Mutating a minibinder against a DUF305 domain-containing protein

Target, a DUF305 domain-containing protein from uncultured Jatrophihabitans sp.: MTHRWRRRALAMLLPVAVVLGGCSGGDPKPGSADRTFLSRMIPHHERAIEVARVGIDRATDPRVRAFARRIVREQAPELSRMQAQARATTVDTVAGARTAMHRVSDTDLAALRAVSGASFDRRFLMLNISSEQGAAAMARVELSHGRAPDSRTVAKAIAGAPTSEIPELQALLSAIS

Starting minibinder: SAQGKLVDSIYDQLGIINQRIKKFIGLKQFYKLKGDKAKEAKYDKKLKDAEQERDDYLKENKN

Modelled complex:
């Protein structure tokens, strides 16, 4: 094992051991998959939280409002972690917003704000199902091709949550239709 | 880089599949609201097939 000579706290059995090239820090440098993931997923989460806050204010079905509150609670910490990673790796999230998979567009958000009642609730749910499908797909690409441990850890959380959430959203959409 | 081009290509293909998924969610819902059970079932099947296509693509393109 050759990692965690961190800091050279290795026992003082003489400088061995753990101080060879590739050694410092231990973690792989972010590759192109990690940078693409952060550049796209950050603006995707920013918009998803914004949409969820509209849902908290405007949804009429209590179950839809509860889902909206859960999105903010779950995704705000994920966003914060990704933003910290992006600062450490120099990622362009402005450019990434345009290509983020199923990020809710300005047009879709405006259309959502223009409806009310059950129509709001149904459109909100359909947008969130699509948004979660995009997030899950991007996270699975990071898990398959990314190399930065911090990004892969967040991607695992993002990929896992939609497994139960998408069927729940689909059932809710069916119930209020 | 070659890795970057591969990742971009994967994102592009997933984008195409997911756009179809979004369309089929909408069509299924539209026909459900109209009470057209045959068309609702048609688009439910198309949705499930497209979701399977996405999952198969992701499985084939693991590192």
């Amino acid at each position: 094992m050759t990692h965690r000579w961190r800091r050279r706290a290795l026992a003082m059995l003489l400088p061995v051991a753990v101080v060879l090239g590739g050694c410092s820090g231990g973690d792989p440098k972010p590759g192109s998959a990690d940078r693409t993931f952060l550049s796209r997923m950050i603006p995707h989460h920013e918009r998803a939280i914004e949409v969820a806050r509209v849902g908290i204010d405007r949804a009429t079905d209590p179950r839809v409002r509860a889902f909206a509150r859960r999105i903010v609670r779950e995704q705000a910490p994920e966003l914060s972690r990704m933003q910290a990673q992006a600062r450490a790796t120099t990622v362009d999230t402005v450019a990434g917003a345009r290509t983020a998979m199923h990020r809710v567009s300005d047009t879709d958000l405006a259309a959502l704000r223009a409806v009310s009642g059950a129509s709001f609730d149904r459109r909100f749910l359909m947008l969130n199902i699509s948004s979660e499908q995009g997030a899950a797909a991007m996270a699975r690409v990071e898990l398959s091709h990314g190399r930065a441990p911090d990004s892969r850890t967040v991607a695992k959380a993002i990929a896992g949550a939609p497994t139960s959430e998408i069927p729940e959203l689909q059932a809710l959409l069916s119930a209020i239709s | 880089s070659a890795q970057g081009k591969l990742v971009d290509s994967i994102y592009d293909q997933l984008g195409i599949i997911n756009q179809r998924i979004k369309k089929f969610i909408g069509l299924k819902q539209f026909y459900k609201l109209k009470g057209d059970k045959a068309k609702e079932a048609k688009y439910d099947k198309k949705l499930k097939d497209a979701e399977q296509e996405r999952d198969d693509y992701l499985k084939e393109n693991k590192n």

All structures and binding outcomes described here are computed predictions, not measurements.

1. If Leu33 to Ala, in the binder's first helix, were adopted, would it be worth keeping? No, predicted binding declines. Leu33 rests against the target's Arg122 and Ser177, whereas alanine makes no lasting contact. A lone methyl group is probably too short to bridge the gap, and the starting design remains the current lead.

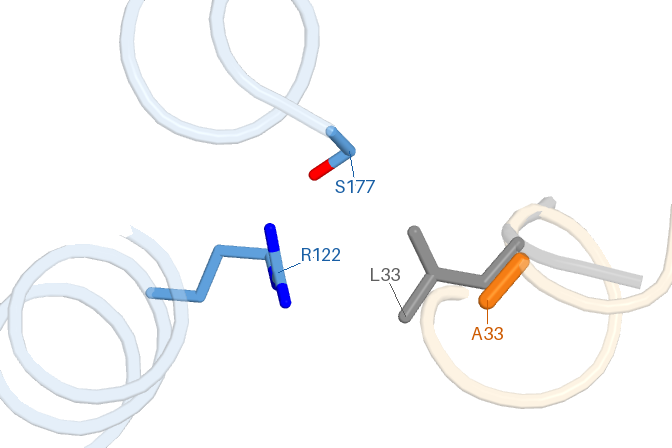
Leu33 to Ala beside target Arg122 and Ser177, with the old side chain gray, the new one orange and target residues blue. The close-ups each come from a single predicted structure, whose polar contacts are dashed; the text goes by what most predictions agree on, which may be fewer bonds.

2. Is Leu58 to Val, in the second helix, likely to make the binder stickier? No, it is predicted to be far less sticky, and is dropped. Both side chains lie against the target's Arg140, so the contacts alone do not explain the loss. Valine is shorter and branches next to the backbone, which may spoil the fit and generally suits a helix less well.

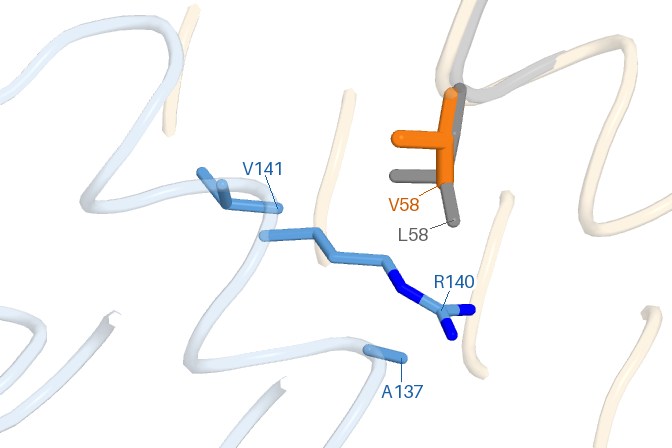
Leu58 to Val, with target Ala137, Arg140 and Val141.

3. Is Gln3 to Arg, near the start of the first helix, a good or bad idea for binding? A bad idea, as predicted affinity drops sharply. Gln3 grazes the target's Ser32 and His145, and arginine only Ser32. Elsewhere, the binder's Val7 loses target Thr36, while target Met101 exchanges contact with Asn18 for Tyr11. The long, positive side chain may unsettle how this helix sits.

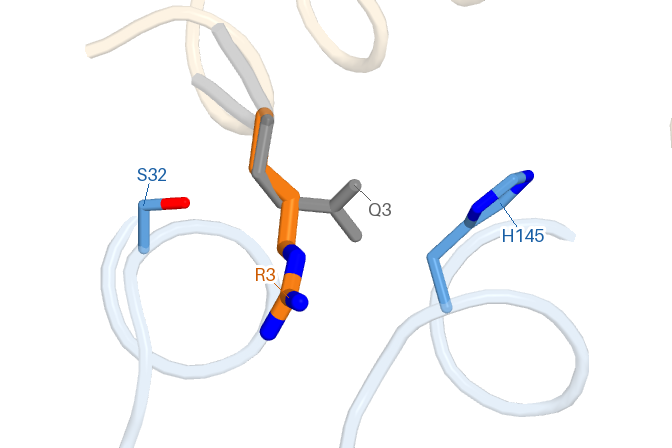
Gln3 to Arg, with target Ser32 and His145.

4. How does the candidate with Arg54 to Tyr, in the second helix, compare with the current lead? Its predicted affinity falls far short. Arg54 hydrogen-bonds to the target's Gln133 but lies near the like-charged Arg140. Tyrosine removes that repulsion, bonds to the Gln133 backbone and touches Ala137, and the binder's Asp8 gains a salt bridge to target Arg40. Against these apparent gains, binder Ile10 loses target Val141. Perhaps the rigid ring shifts the binder at the expense of hydrophobic contact.

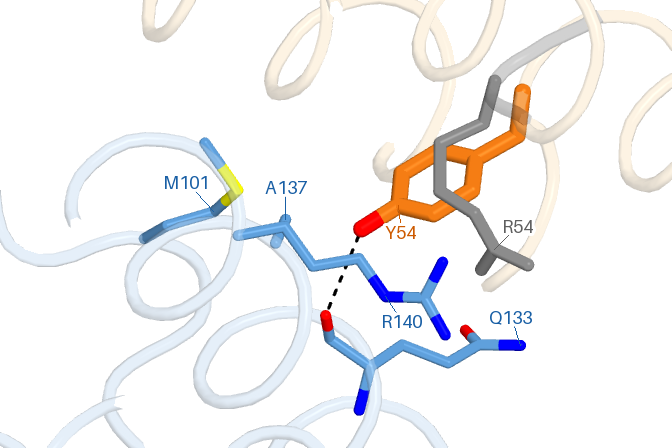
Arg54 to Tyr, with target Met101, Gln133, Ala137 and Arg140.

5. Would Leu58 to Arg, in the second helix, be worth adopting? No, predicted binding declines steeply. Leucine lies against the target's Arg140, but with arginine the binder cannot be placed reliably, so its new contacts are unknown. A positive charge beside Arg140, with the binder's Arg54 already nearby, is a plausible cause.

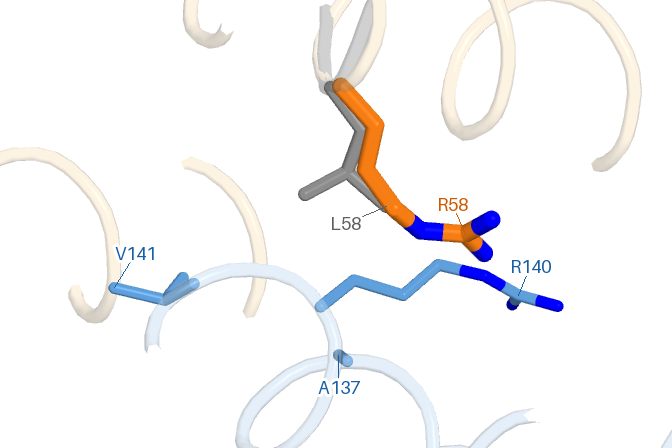
Leu58 to Arg, with target Ala137, Arg140 and Val141.

6. Is Val7 to Ile, in the first helix, likely to tighten the binder's grip? Yes, binding is predicted to be stronger, and this candidate becomes the current lead. Valine touches the target's Ala33, Thr36 and His145. Isoleucine keeps these and also reaches Ser32. Its extra carbon seems to fill spare room while preserving a branched, nonpolar shape.

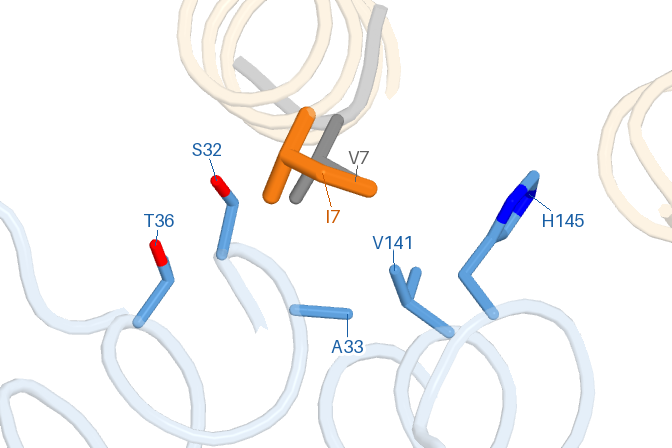
Val7 to Ile, with target Ser32, Ala33, Thr36, Val141 and His145.

7. Is Ile10 to Asn, a turn further along that helix, good or bad for binding? Bad, with a large predicted drop. Ile10 sits against the target's Val141 and His145, while the asparagine candidate has no dependable binding position. A polar amide is probably a poor substitute here, since burying it costs hydrogen bonds to water that valine cannot replace.

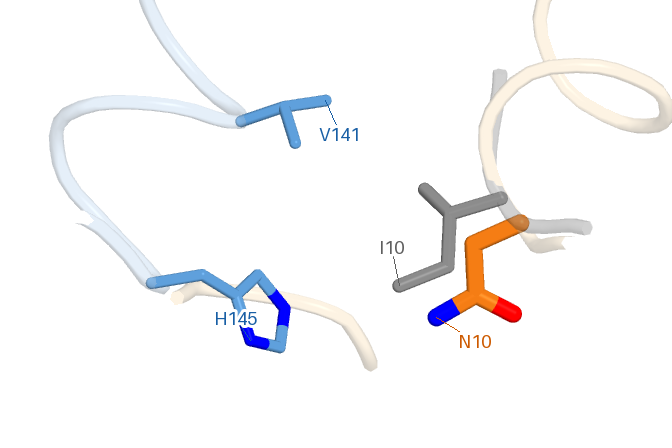
Ile10 to Asn, laid onto the earlier design's pose, with target Val141 and His145.

8. How does Leu58 to Ile, in the second helix, measure up to the current lead? It falls well short in predicted affinity. Isoleucine still meets the target's Arg140, and the binder's Lys32 even gains a hydrogen bond to target Ser174, so the contacts offer no explanation. Isoleucine matches leucine in size but branches like valine, which suggests that shape or helix preference matters here.

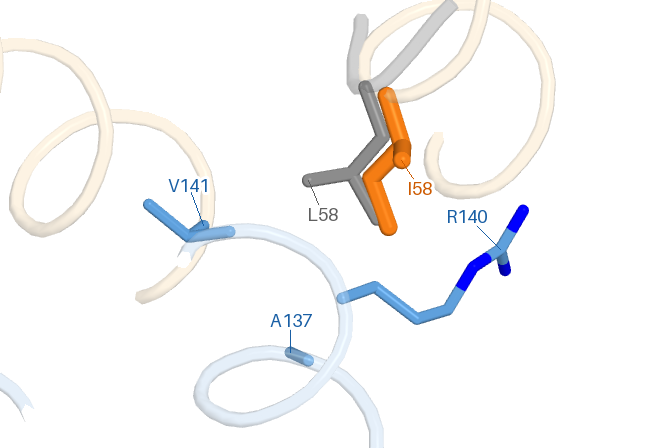
Leu58 to Ile, with target Ala137, Arg140 and Val141.

9. If Lys22 to Glu were made in the middle of the first helix, would it be worth keeping? No, predicted binding weakens. Lys22 forms a salt bridge with the target's Asp108 and touches His102 and Ser130. Glutamate stays against Ser130 and hydrogen-bonds to it, but loses the other partners. The binder's Asn18 also gains a bond to the target's Gln133 backbone. These new bonds apparently cannot repay reversing the charge that faces Asp108.

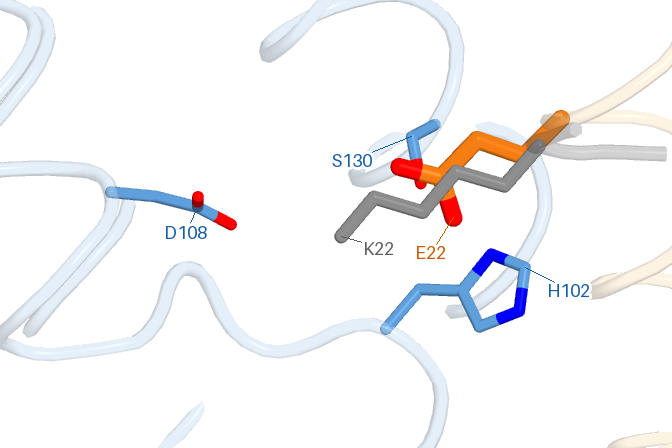
Lys22 to Glu, with target His102, Asp108 and Ser130.

10. Is Lys32 to Tyr, late in the binder's first helix, likely to make it stickier? No, it is expected to be less sticky. Lysine lies along the target's Ser174 and Ser177. Tyrosine retains only Ser174, although binder Ile21 picks up target Gln133. A flexible chain may follow this polar end of the target better than a stiff ring does.

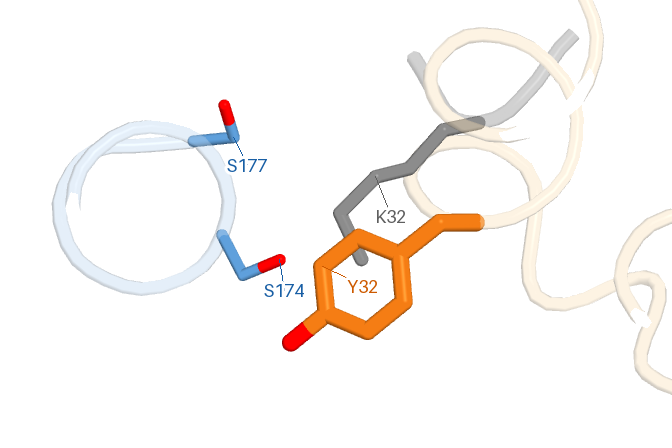
Lys32 to Tyr, with target Ser174 and Ser177.

11. With Ile7 now in place, is Leu58 to Val a good or bad idea? A bad one, since predicted affinity falls heavily. As before, valine keeps leucine's contact with the target's Arg140. The repeated result suggests a preference for leucine that does not depend on whether the binder has valine or isoleucine at position 7.

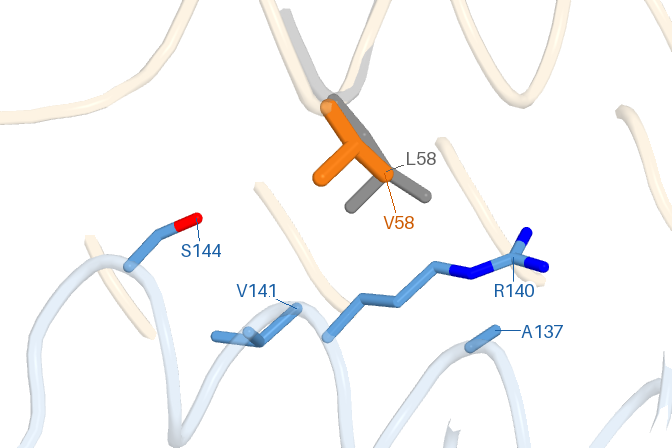
Leu58 to Val, with target Ala137, Arg140, Val141 and Ser144.

12. How does the candidate with Gly15 to Trp, in the first helix, compare with the current lead? It matches it closely in predicted affinity and is not carried forward. Glycine only brushes Met101 in a target loop. Tryptophan settles against both Thr99 and Met101, and binder Ile21 gains target Gln133. There appears to be room for a large ring, but more contact does not by itself mean better binding.

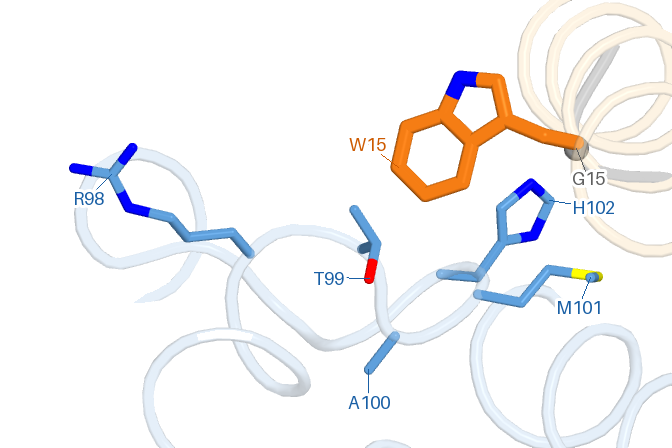
Gly15 to Trp, with target Arg98, Thr99, Ala100, Met101 and His102.

13. Would Gln3 to Glu, early in the first helix, be worth keeping? Yes, predicted binding improves, and this candidate is the new current lead. Glutamine's glancing touch on the target's Ser32 becomes a firmer contact with glutamate. No salt bridge appears. A negative charge often stabilizes the first turn of a helix, which could contribute and would fit the poor showing of arginine here.

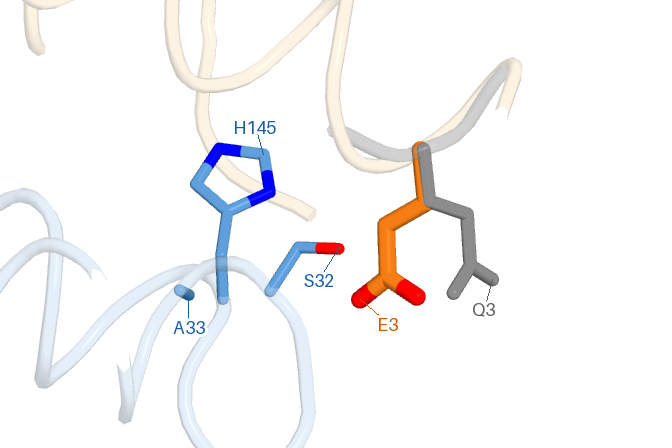
Gln3 to Glu, with target Ser32, Ala33 and His145.

14. Is Glu51 to Trp, in the second helix, likely to make the binder hold more tightly? No, it is predicted to hold much more loosely. Glu51 lies against the target's Gln133 and hydrogen-bonds to it. Tryptophan touches Gln133 and Gln170 but lacks that bond. The binder's Lys32 gains target Ser174, while its Ile25 loses Ser130 and its Leu58 loses Ala137. Bulk seems to be no replacement for a well-placed polar partner.

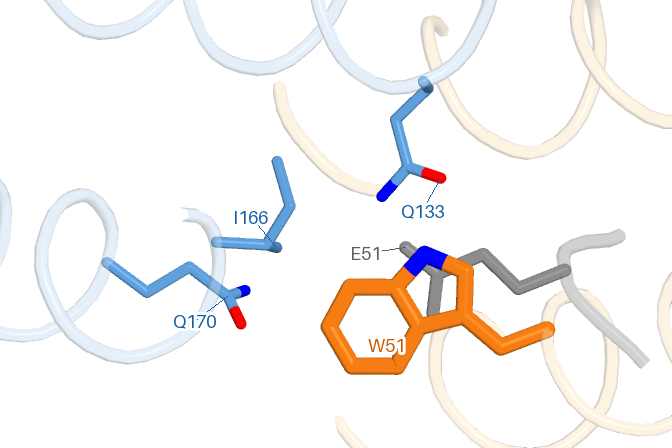
Glu51 to Trp, with target Gln133, Ile166 and Gln170.

15. Is Glu3 to Ala, back at the start of the first helix, good or bad for binding? Bad, and the predicted loss is large. Alanine only skims the target's Ser32, where glutamate makes solid contact. The binder's Ile25 and Leu58 lose target Ser130 and Ala137 respectively, though its Asn18 gains Met101. Alanine has neither glutamate's reach nor its charge, and either could matter.

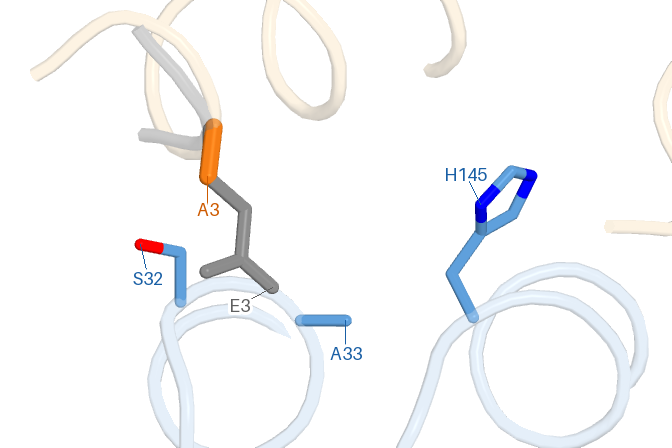
Glu3 to Ala, with target Ser32, Ala33 and His145.

16. How does Glu51 to Asp, in the second helix, compare with the current lead? It falls short in predicted affinity. Aspartate hardly reaches the target's Gln133, and both position 51 and the binder's Arg54 lose their hydrogen bonds to it. Binder Ile25 also loses target Met126 and Ser130, while Lys32 gains Ser174. With the charge unchanged, glutamate's extra length is the likely advantage. Together with the tryptophan result, this points to the Gln133 bond as important.

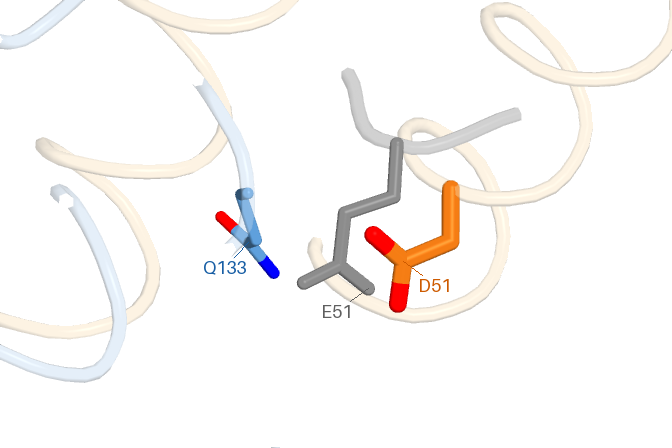
Glu51 to Asp, with target Gln133.

17. If Gly4 to Leu were adopted near the start of the first helix, would it be worth keeping? No, predicted binding declines greatly. Gly4 makes a backbone hydrogen bond to the target's Ser32, which leucine replaces with simple contact. The binder's Asn63 gains a backbone bond with target Ser144, but its Ile25 loses Met126 and Ser130 and its Leu58 loses Ala137. Having no side chain probably lets glycine approach closely, whereas leucine may prop the helix away.

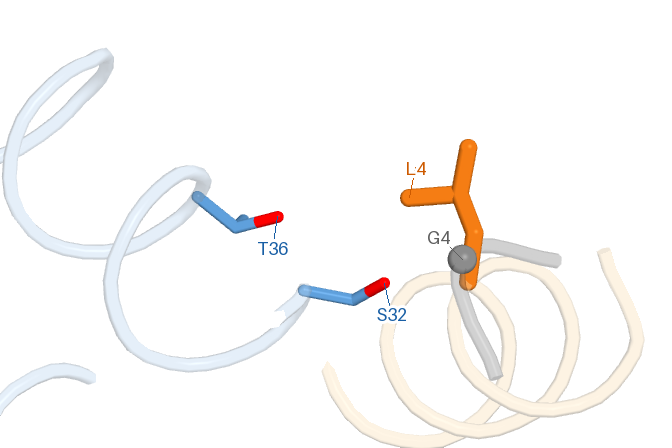
Gly4 to Leu, with target Ser32 and Thr36.

18. Is Ile7 to Arg, in the first helix, likely to make the binder stickier? No, it is predicted to be much less sticky, and is not kept. Isoleucine nestles among the target's Ser32, Ala33, Thr36 and His145, but the arginine candidate yields no trustworthy arrangement on the target. A site that accommodates valine and isoleucine probably has neither the space nor a countercharge for arginine.

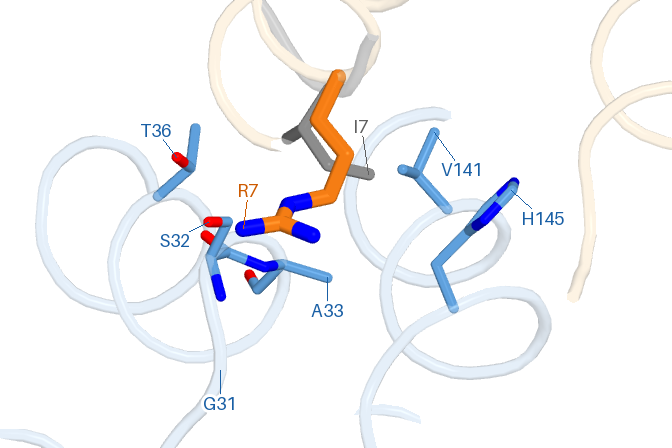
Ile7 to Arg, laid onto the earlier design's pose, with target Gly31, Ser32, Ala33, Thr36, Val141 and His145.

The best design overall is candidate 13, which combines Val7 to Ile with Gln3 to Glu. It is predicted to bind far better than the starting design, and its interface is modelled with confidence.

Final minibinder: SAEGKLIDSIYDQLGIINQRIKKFIGLKQFYKLKGDKAKEAKYDKKLKDAEQERDDYLKENKN

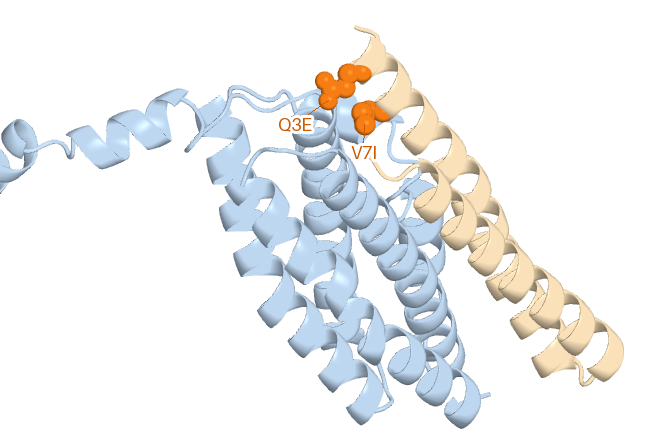
The final complex, with the target pale blue, the binder pale orange and the side chains that differ from the start shown as orange spheres.

Against this target, the predictions favor a close fit between the start of the binder's first helix and the target's Ser32, Ala33, Thr36, Val141 and His145. That means glutamate at binder position 3, glycine at 4 and compact hydrophobic side chains at 7 and 10, with isoleucine preferred to valine at 7. Further along, they favor Lys22 opposite target Asp108, with flexible Lys32 and nonpolar Leu33 near target Ser177. In the second helix, they favor Glu51 and Arg54 as hydrogen-bond partners for target Gln133, and leucine at 58 against Ala137 and Arg140. The binder's Tyr11, Asn18, Ile25, Gln29 and Asp55, among others, also make contacts in the model, but were never mutated.

The predictions disfavor arginine at binder positions 3, 7 and 58, a polar amide at 10, a negative charge at 22, bulk at 4, and aromatic rings at 32, 51 and 54. They also argue against shortening the side chains at 3, 33 and 51, or using valine or isoleucine at 58. Position 15 tolerates tryptophan, but with no predicted gain.